# A helical minibinder against a DUF4351 domain

The target, a DUF4351 domain-containing protein from Candidatus Chloroploca: MDTFVTSIEELAFAEGVEKGVEKGIEKGIEKGIEQGRHQTLQEVMLRLLPRRCGPLPESVHHHVLALSPEQLLDLSETLLDFTSLDDLQAWLARTGPSA

The starting binder, 69 residues long: SLRELRRRARALMRAADAGYDRHVALVQRVRARGSGPRAQRAVRRLARGFRRFIERVVDQLVEVLRLMQ

Computed backbone of the complex, before any changes:
């Protein structure tokens, strides 16, 4: 739970939690929430992918962050077709620059 | 309250984990019965359902985050 809570706090609260940061950060959080569907989808997928593929190298992590919302949803649909990190990397190679 | 909203966000992330576990179990059951075209279609149907489940979890998380501001 700690990782999830930390991510959400970074998104929602990066800590408006500290009152003092309230003004500027609250407006930044509001903008993040308006664009936050993409970030939230990234967070959910980055939570689930290691469960299936094992630890993600930093390059793979960055590639996942670069996926569009639709590509992230496609990834969620294909997740259990992967049996290894190699399968994920092959999918990313087919998906990234080709379309 | 903020405390309740944080609890709800954490619960939604746990729901993502639980949904993943359920999805794994359902796909395993289908594949245990066979690997032919009927099984493949059933697995694809389950995969589309999981995609929709992920969309719902994300939508609810986004709403919780909006309420926390």
């Amino acid at each position: 739970m700690d990782t999830f809570v930390t991510s959400i706090e970074e998104l929602a609260f990066a800590e408006g939690v500290e009152k003092g940061v309230e003004k500027g950060i609250e407006k930044g959080i509001e903008k993040g929430i308006e664009q936050g569907r993409h970030q939230t989808l990234q967070e959910v997928m980055l939570r689930l992918l290691p469960r299936r593929c094992g630890p993600l190298p930093e390059s793979v992590h960055h590639h996942v962050l670069a996926l569009s919302p639709e590509q992230l949803l496609d990834l969620s649909e294909t997740l259990l077709d992967f049996t290894s990190l190699d399968d994920l990397q092959a999918w990313l190679a087919r998906t990234g620059p080709s379309a | 309250s903020l405390r309740e909203l944080r609890r709800r966000a954490r619960a939604l992330m746990r729901a993502a984990d639980a949904g993943y576990d359920r999805h794994v179990a359902l796909v395993q059951r289908v594949r245990a019965r066979g690997s032919g075209p009927r099984a493949q279609r059933a697995v694809r149907r389950l995969a589309r359902g999981f995609r929709r489940f992920i969309e719902r979890v994300v939508d609810q998380l986004v709403e919780v985050l909006r309420l926390m501001q």

All structures and binding effects described here were inferred by computation, and none was observed in an experiment.

## The site

The binder laid two helices against a helical face of the target. One side of that face carried the basic residues R37, R47, R51 and R52, and the other the acidic E70, D74, E77 and D81. Among them lay the nonpolar L41, V44, L48, L73, L79 and L80.

Binder helix 1 paired D17 and D21 with target arginines and set Y20, H23, V24 and V27 around target L80. Helix 2 ran from A47, beside target E77, to V62, beside target R37 and T40. Both chains had an R51, so the two must be kept apart. Each variant was built on the baseline, meaning the best design up to that point, and compared with it.

## Helix 2 and the edges of the interface

For the R6F+R51E variant, predicted binding to the target deteriorated sharply. Binder R6, on helix 1, had made no lasting contact. Binder R51, on helix 2, had formed salt bridges with target E70, D74 and E77 while lying against L73 and E77. The variant had no reliable bound structure. A glutamate facing those acids would plausibly be repelled, although the paired edits could not be judged separately.

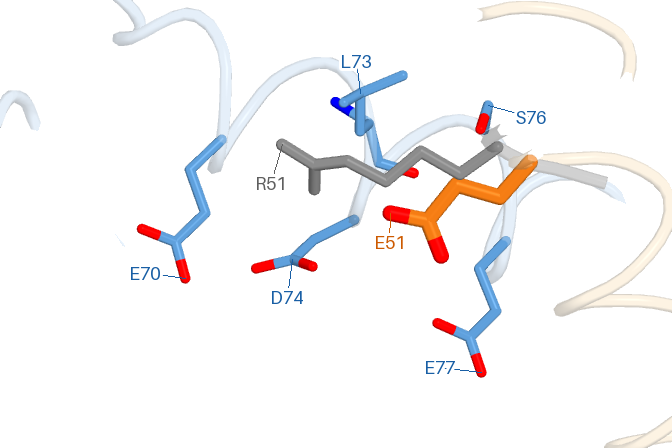
Binder R51E near target E70, L73, D74, S76 and E77, with the old side chain gray, the new one orange and target residues blue. Each close-up shows one of several predicted models, with close polar atoms joined by dashes; some don't hold up in repeat predictions, and the text doesn't count them.

Think of V58D as a roughly neutral edit for predicted binding. The helix 2 valine had rested on target T40, L41 and V44. The aspartate still touched T40 and L41, and added a salt bridge to R37 and hydrogen bonds to T40 and the L41 backbone. The binder shifted, bringing its I54 against target V44. The new polar partners may have just repaid the cost of taking a charge out of water. The baseline kept its valine.

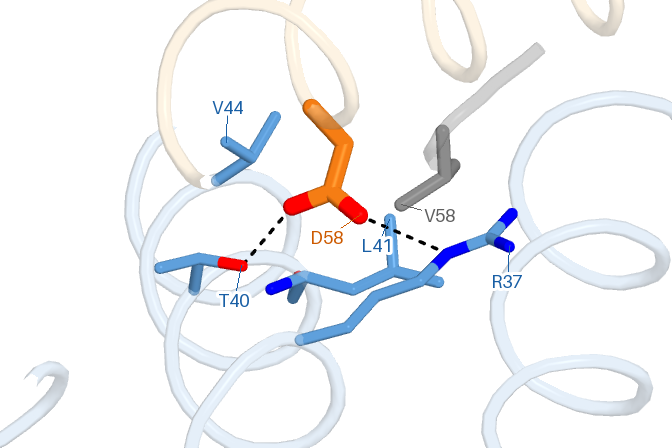
Binder V58D with target R37, T40, L41 and V44.

Grafting R51Y+Q69K onto the baseline greatly loosened its modelled grip. Binder Q69, at the chain's end, had only grazed target I29 and E30. Tyrosine at binder position 51 offered a ring and a hydroxyl, but no charge to pair with the target's acids. No dependable docking emerged, and the lost arginine was the likelier cause, though not an isolated one.

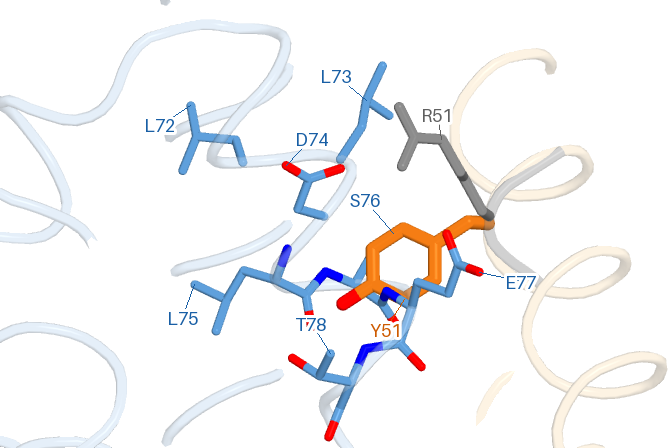
Binder R51Y, overlaid on the earlier pose, beside target L73, D74, S76 and E77.

With R31T, the binder was expected to engage the target far less readily. R31, on helix 1, had formed a salt bridge with target D81, and the variant could not be placed with confidence. Threonine is short and uncharged, so this single edit suggested that a long cation reaching D81 helped secure that edge of the interface.

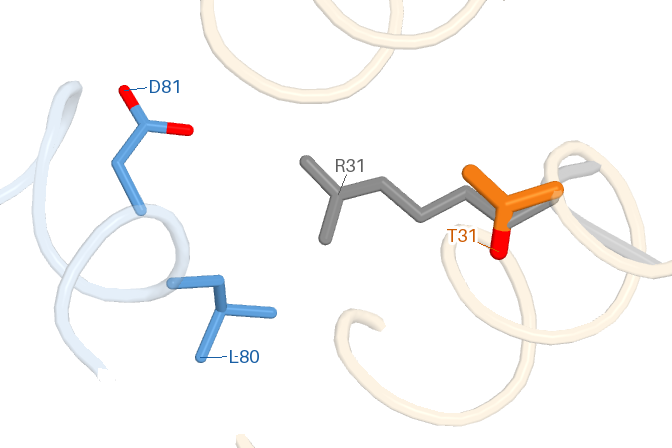
Binder R31T, overlaid on the earlier pose, with target L80 and D81.

The computed effect of A9I+R51L on target engagement was a large reduction. Binder A9, on helix 1, had no persistent target partner. Leucine at position 51 could in principle cover target L73, but could not replace the salt bridges to E70, D74 and E77. The binding geometry became uncertain, which fitted a need for charge there without clearing A9I.

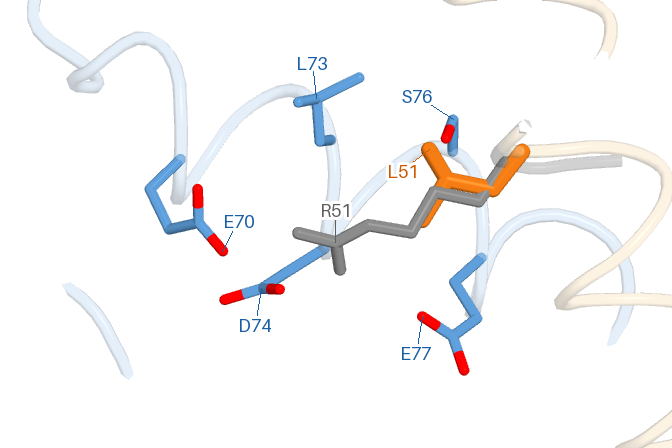
Binder R51L, overlaid on the earlier pose, facing target E70, L73, D74 and E77.

For the R51L+E55D variant, binding probably deteriorated a great deal, and no trustworthy complex was found. Binder E55, a turn along helix 2 from R51, had leaned on target L73. Aspartate kept the negative charge on a shorter side chain, so the pair may have reduced coverage of L73 while also removing the arginine's salt bridges.

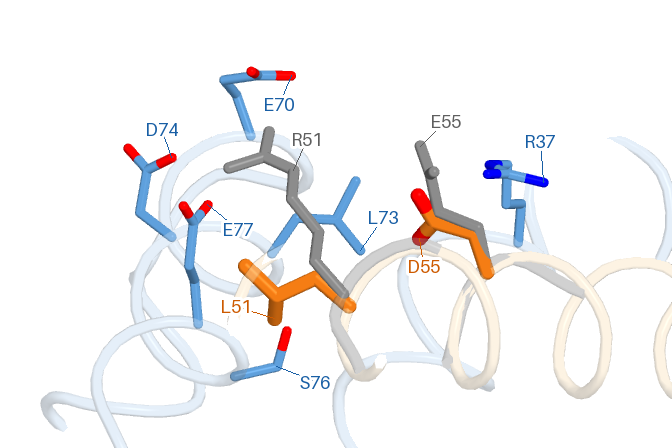
Binder R51L+E55D, overlaid on the earlier pose, near target R37, E70, L73, D74 and E77.

R10H+F50R amounted to a major downgrade to predicted binding. Binder R10, on helix 1, had no regular contact, whereas F50, on helix 2, had rested against target S76. The model settled on no convincing arrangement. Arginine may have been a poor substitute for a flat, nonpolar ring near the target's leucines, but the share due to R10H was unknown.

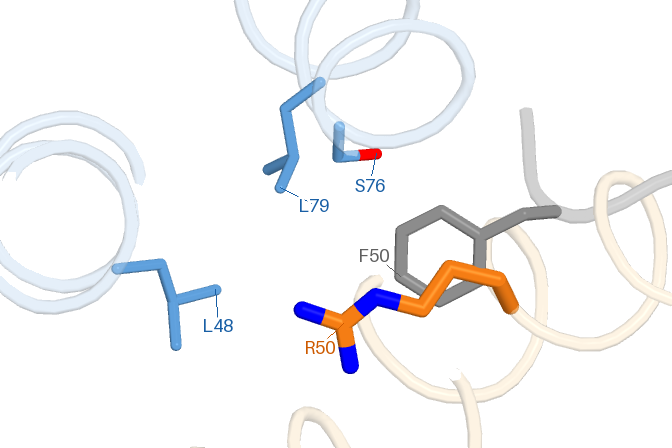
Binder F50R with target L48, S76 and L79.

## The contacts around target L73 and L48

Grafting R14E+E55Q onto the baseline greatly improved its modelled grip. Binder position 14, on helix 1, had no stable target contact before or after, and Q55 lay on target L73 as E55 had. The binder shifted, and its R31 gained a hydrogen bond to the backbone of target L80.

These contacts did little to explain so large a gain. Electrostatics offered a possible reading: E55Q removed a negative charge near the target's acidic stretch, while R14E put one on the helix facing target R47 and R51. Neither edit was tested alone, so the credit belonged to the pair. This variant became the baseline, and both edits were carried forward.

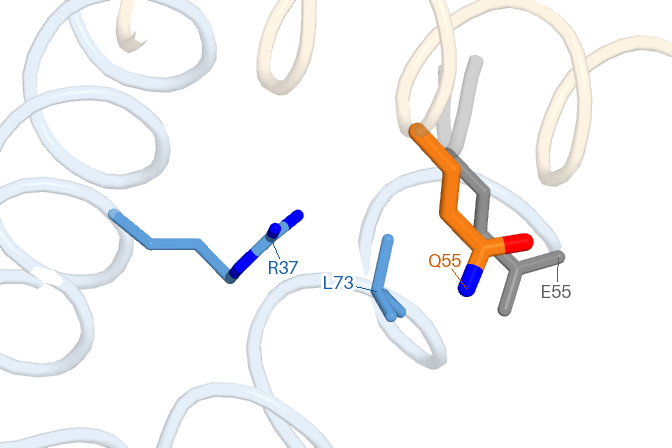
Binder E55Q with target R37 and L73.

With Y20W, the binder was predicted to bind far less readily. The helix 1 tyrosine had nestled among target L48, R51, L79 and L80. Tryptophan kept the others but exchanged L48 for R52. Binder R31 lost its hydrogen bond to the L80 backbone, though it also escaped the like charge of target R52. The larger ring probably could not sit in this hollow without disturbing the surrounding fit.

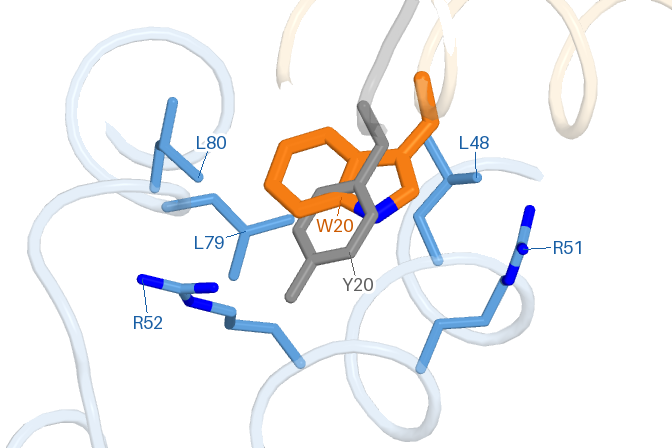
Binder Y20W among target L48, R51, R52, L79 and L80.

Modelled target engagement fell steeply with M13L+R51T. Binder M13, on helix 1, had lain against target V44 and R47, whereas leucine touched I8, E9 and R47. Threonine at binder position 51 stayed on target L73 and hydrogen-bonded to S76 and the E77 backbone, but the salt bridges were gone. Binder I54 also reached target V44. These new contacts apparently fell short of what the two edits had removed.

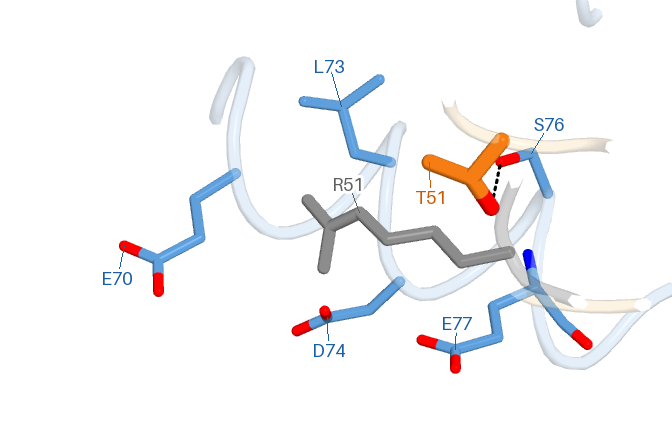
Binder R51T with target E70, L73, D74, S76 and E77.

## The acidic patch, from E70 to D81

For the R51W variant, predicted binding deteriorated severely, and no credible bound structure remained. This edit isolated binder position 51. Tryptophan had ample surface to offer target L73, but no positive charge for E70, D74 and E77. Bulk, it seemed, could not stand in for the arginine's charge pairing.

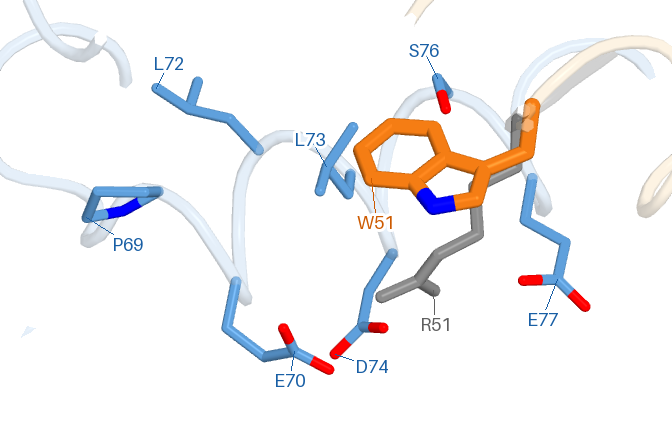
Binder R51W, overlaid on the earlier pose, near target E70, L73, D74 and E77.

Think of A47K as an upgrade to predicted binding. The helix 2 alanine had touched only target E77. Lysine kept that contact, stretched along L80 and formed a salt bridge with D81. Its hydrocarbon stem and charged tip plausibly suited a place where a leucine sat beside an acid.

Elsewhere, binder D17 settled against target R51, Y20 against R52 and F50 against L80. Binder R31 gave up its hydrogen bond to the L80 backbone but moved clear of target R52. A47K joined R14E and E55Q in the new baseline.

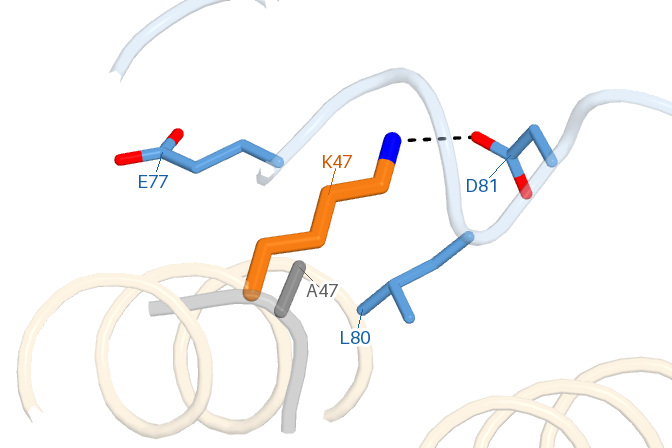
Binder A47K with target E77, L80 and D81.

Grafting R51S onto the baseline loosened its computed grip drastically. Serine hydrogen-bonded to target S76 and touched E77, but lost the salt bridges and the contact with L73. Binder Y20 gained a hydrogen bond to target R52, and I54 met V44, without rescuing the result. Since a small polar residue fared poorly on its own, as the large tryptophan had, the shared problem was probably the missing long, positive side chain.

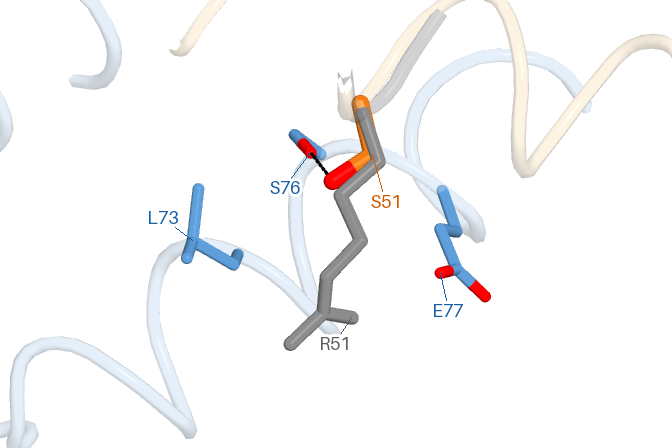
Binder R51S beside target L73, S76 and E77, with the old binder overlaid on the new pose.

## Helix 1 and the packing around target V44 and L80

With A16S, the binder was expected to bind about as before. The helix 1 alanine had only brushed target V44 and L48, and serine brushed those and R47. The added hydroxyl found no hydrogen-bond partner on the target, which may be why it mattered little. The edit was not kept.

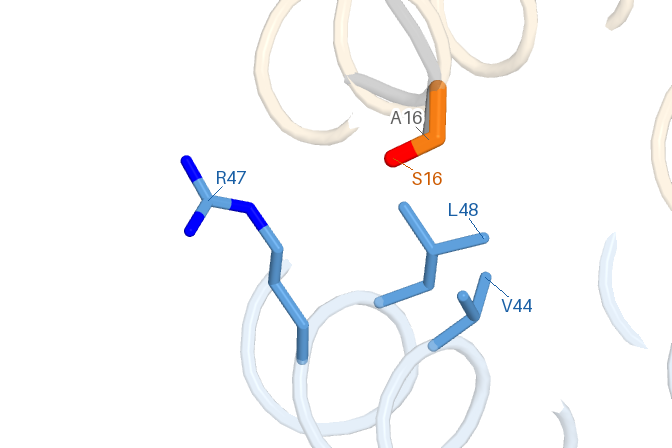
Binder A16S with target V44, R47 and L48.

M13Y left predicted target engagement comparable to the baseline. Tyrosine preserved methionine's contacts with target V44 and R47, including a backbone hydrogen bond to R47, and added a hydrogen bond to E43. That extra bond brought no clear benefit, perhaps because water would have satisfied E43 equally well. M13 stayed.

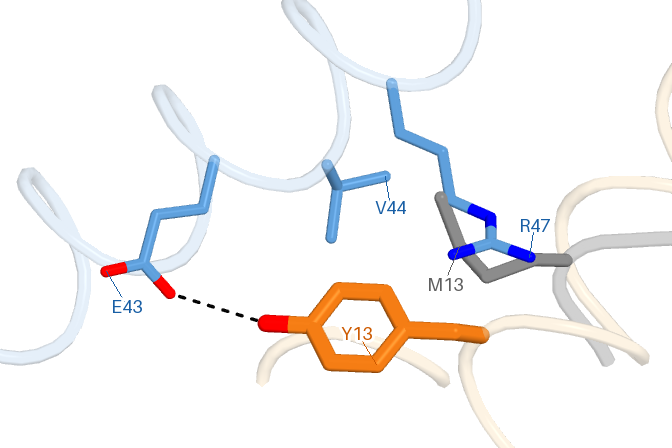
Binder M13Y with target E43, V44 and R47.

For Y20W, now made on the baseline containing K47, modelled binding deteriorated sharply. Tryptophan retained target L48, R52, L79 and L80 but lost target R51. Binder V24 came off target L80, while binder L65 picked up target I25. The details differed from the earlier Y20W variant, yet both lost a partner of the ring and a neighboring contact with L80, consistent with a hollow better sized for tyrosine.

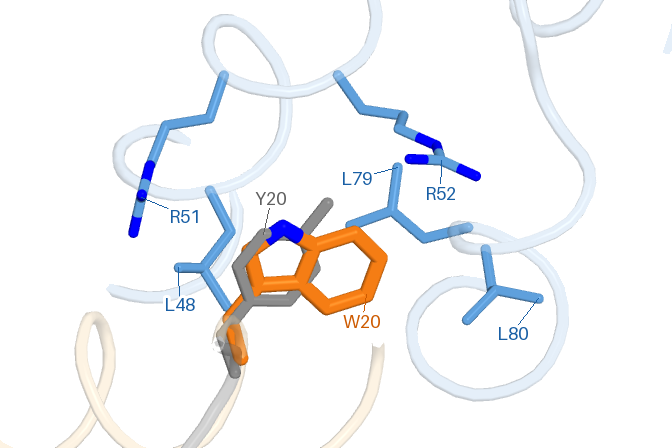
Binder Y20W among target L48, R51, R52, L79 and L80, with the old binder overlaid on the new pose.

D21G+V24T, both on helix 1, was a downgrade to predicted binding. Glycine removed the salt bridge from binder D21 to target R51, and binder D17 no longer rested against that arginine. V24 had sat against target L80, whereas the more polar threonine only skimmed L80 and R52. Glycine also tends to destabilize helices. Either edit, or both, could have caused the decline.

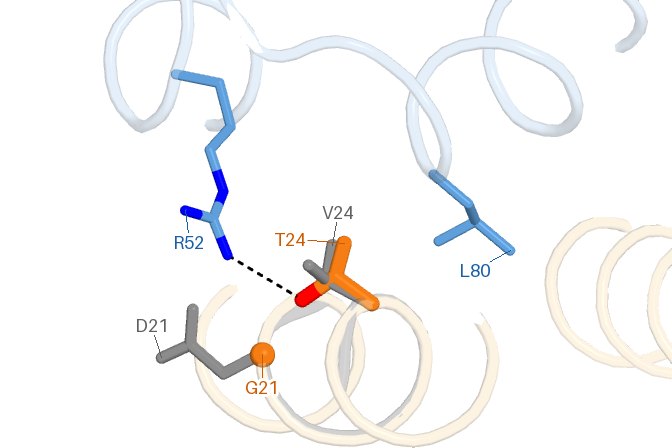
Binder D21G+V24T near target R52 and L80, with the old binder overlaid on the new pose.

Grafting R51E+I54T onto the baseline greatly loosened its predicted grip, leaving the binder's placement unresolved. Binder I54, on helix 2, had made only light contact with target L41, V44, L48, L73 and S76, and threonine put a hydroxyl into that mostly nonpolar setting. The charge reversal at binder position 51 was the more obvious suspect, but I54T was never tested alone.

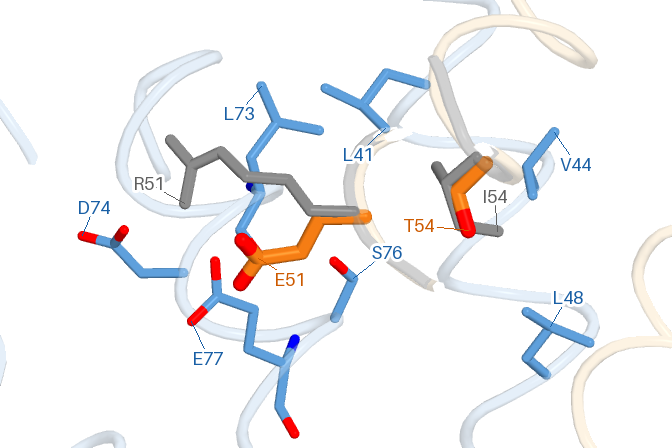
Binder R51E+I54T, overlaid on the earlier pose, with target L41, V44, L48, L73, D74 and E77.

## The resulting design

The best design overall carried R14E+A47K+E55Q: SLRELRRRARALMEAADAGYDRHVALVQRVRARGSGPRAQRAVRRLKRGFRRFIQRVVDQLVEVLRLMQ

It was predicted to bind far better than the starting design, and its interface was modelled with confidence.

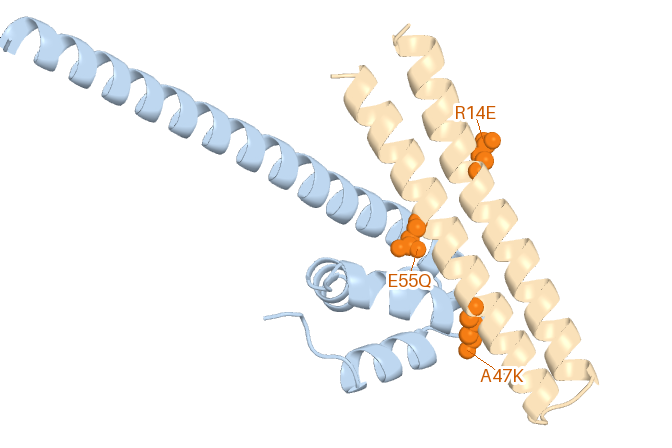
The whole final complex, with the target pale blue, the binder pale orange and the side chains that differ from the start as orange spheres.

## What this target wants from a binder

The predictions favored long, positive side chains facing the target's acids: binder R51 against E70, D74 and E77, and binder R31 and K47 against D81. Every variant that replaced binder R51 fared far worse, as did the one that replaced R31. Opposite the target's arginines, the best design kept acids, with D17 and D21 at target R47 and R51, and D59 at target R37. E14 and Q55 were favored as a pair.

Between these charged regions, the predictions favored tyrosine at binder position 20, in the hollow lined by target L48, L79 and L80. They also supported keeping V24 and F50 against L80, though that evidence came from paired edits. Binder positions 13, 16 and 58 tolerated tyrosine, serine and aspartate respectively, without gain.

The changes to avoid, by these predictions, were neutralizing or reversing the charges that met the acidic patch and enlarging Y20 to tryptophan. An added hydrogen bond was not, by itself, a sign of a better design.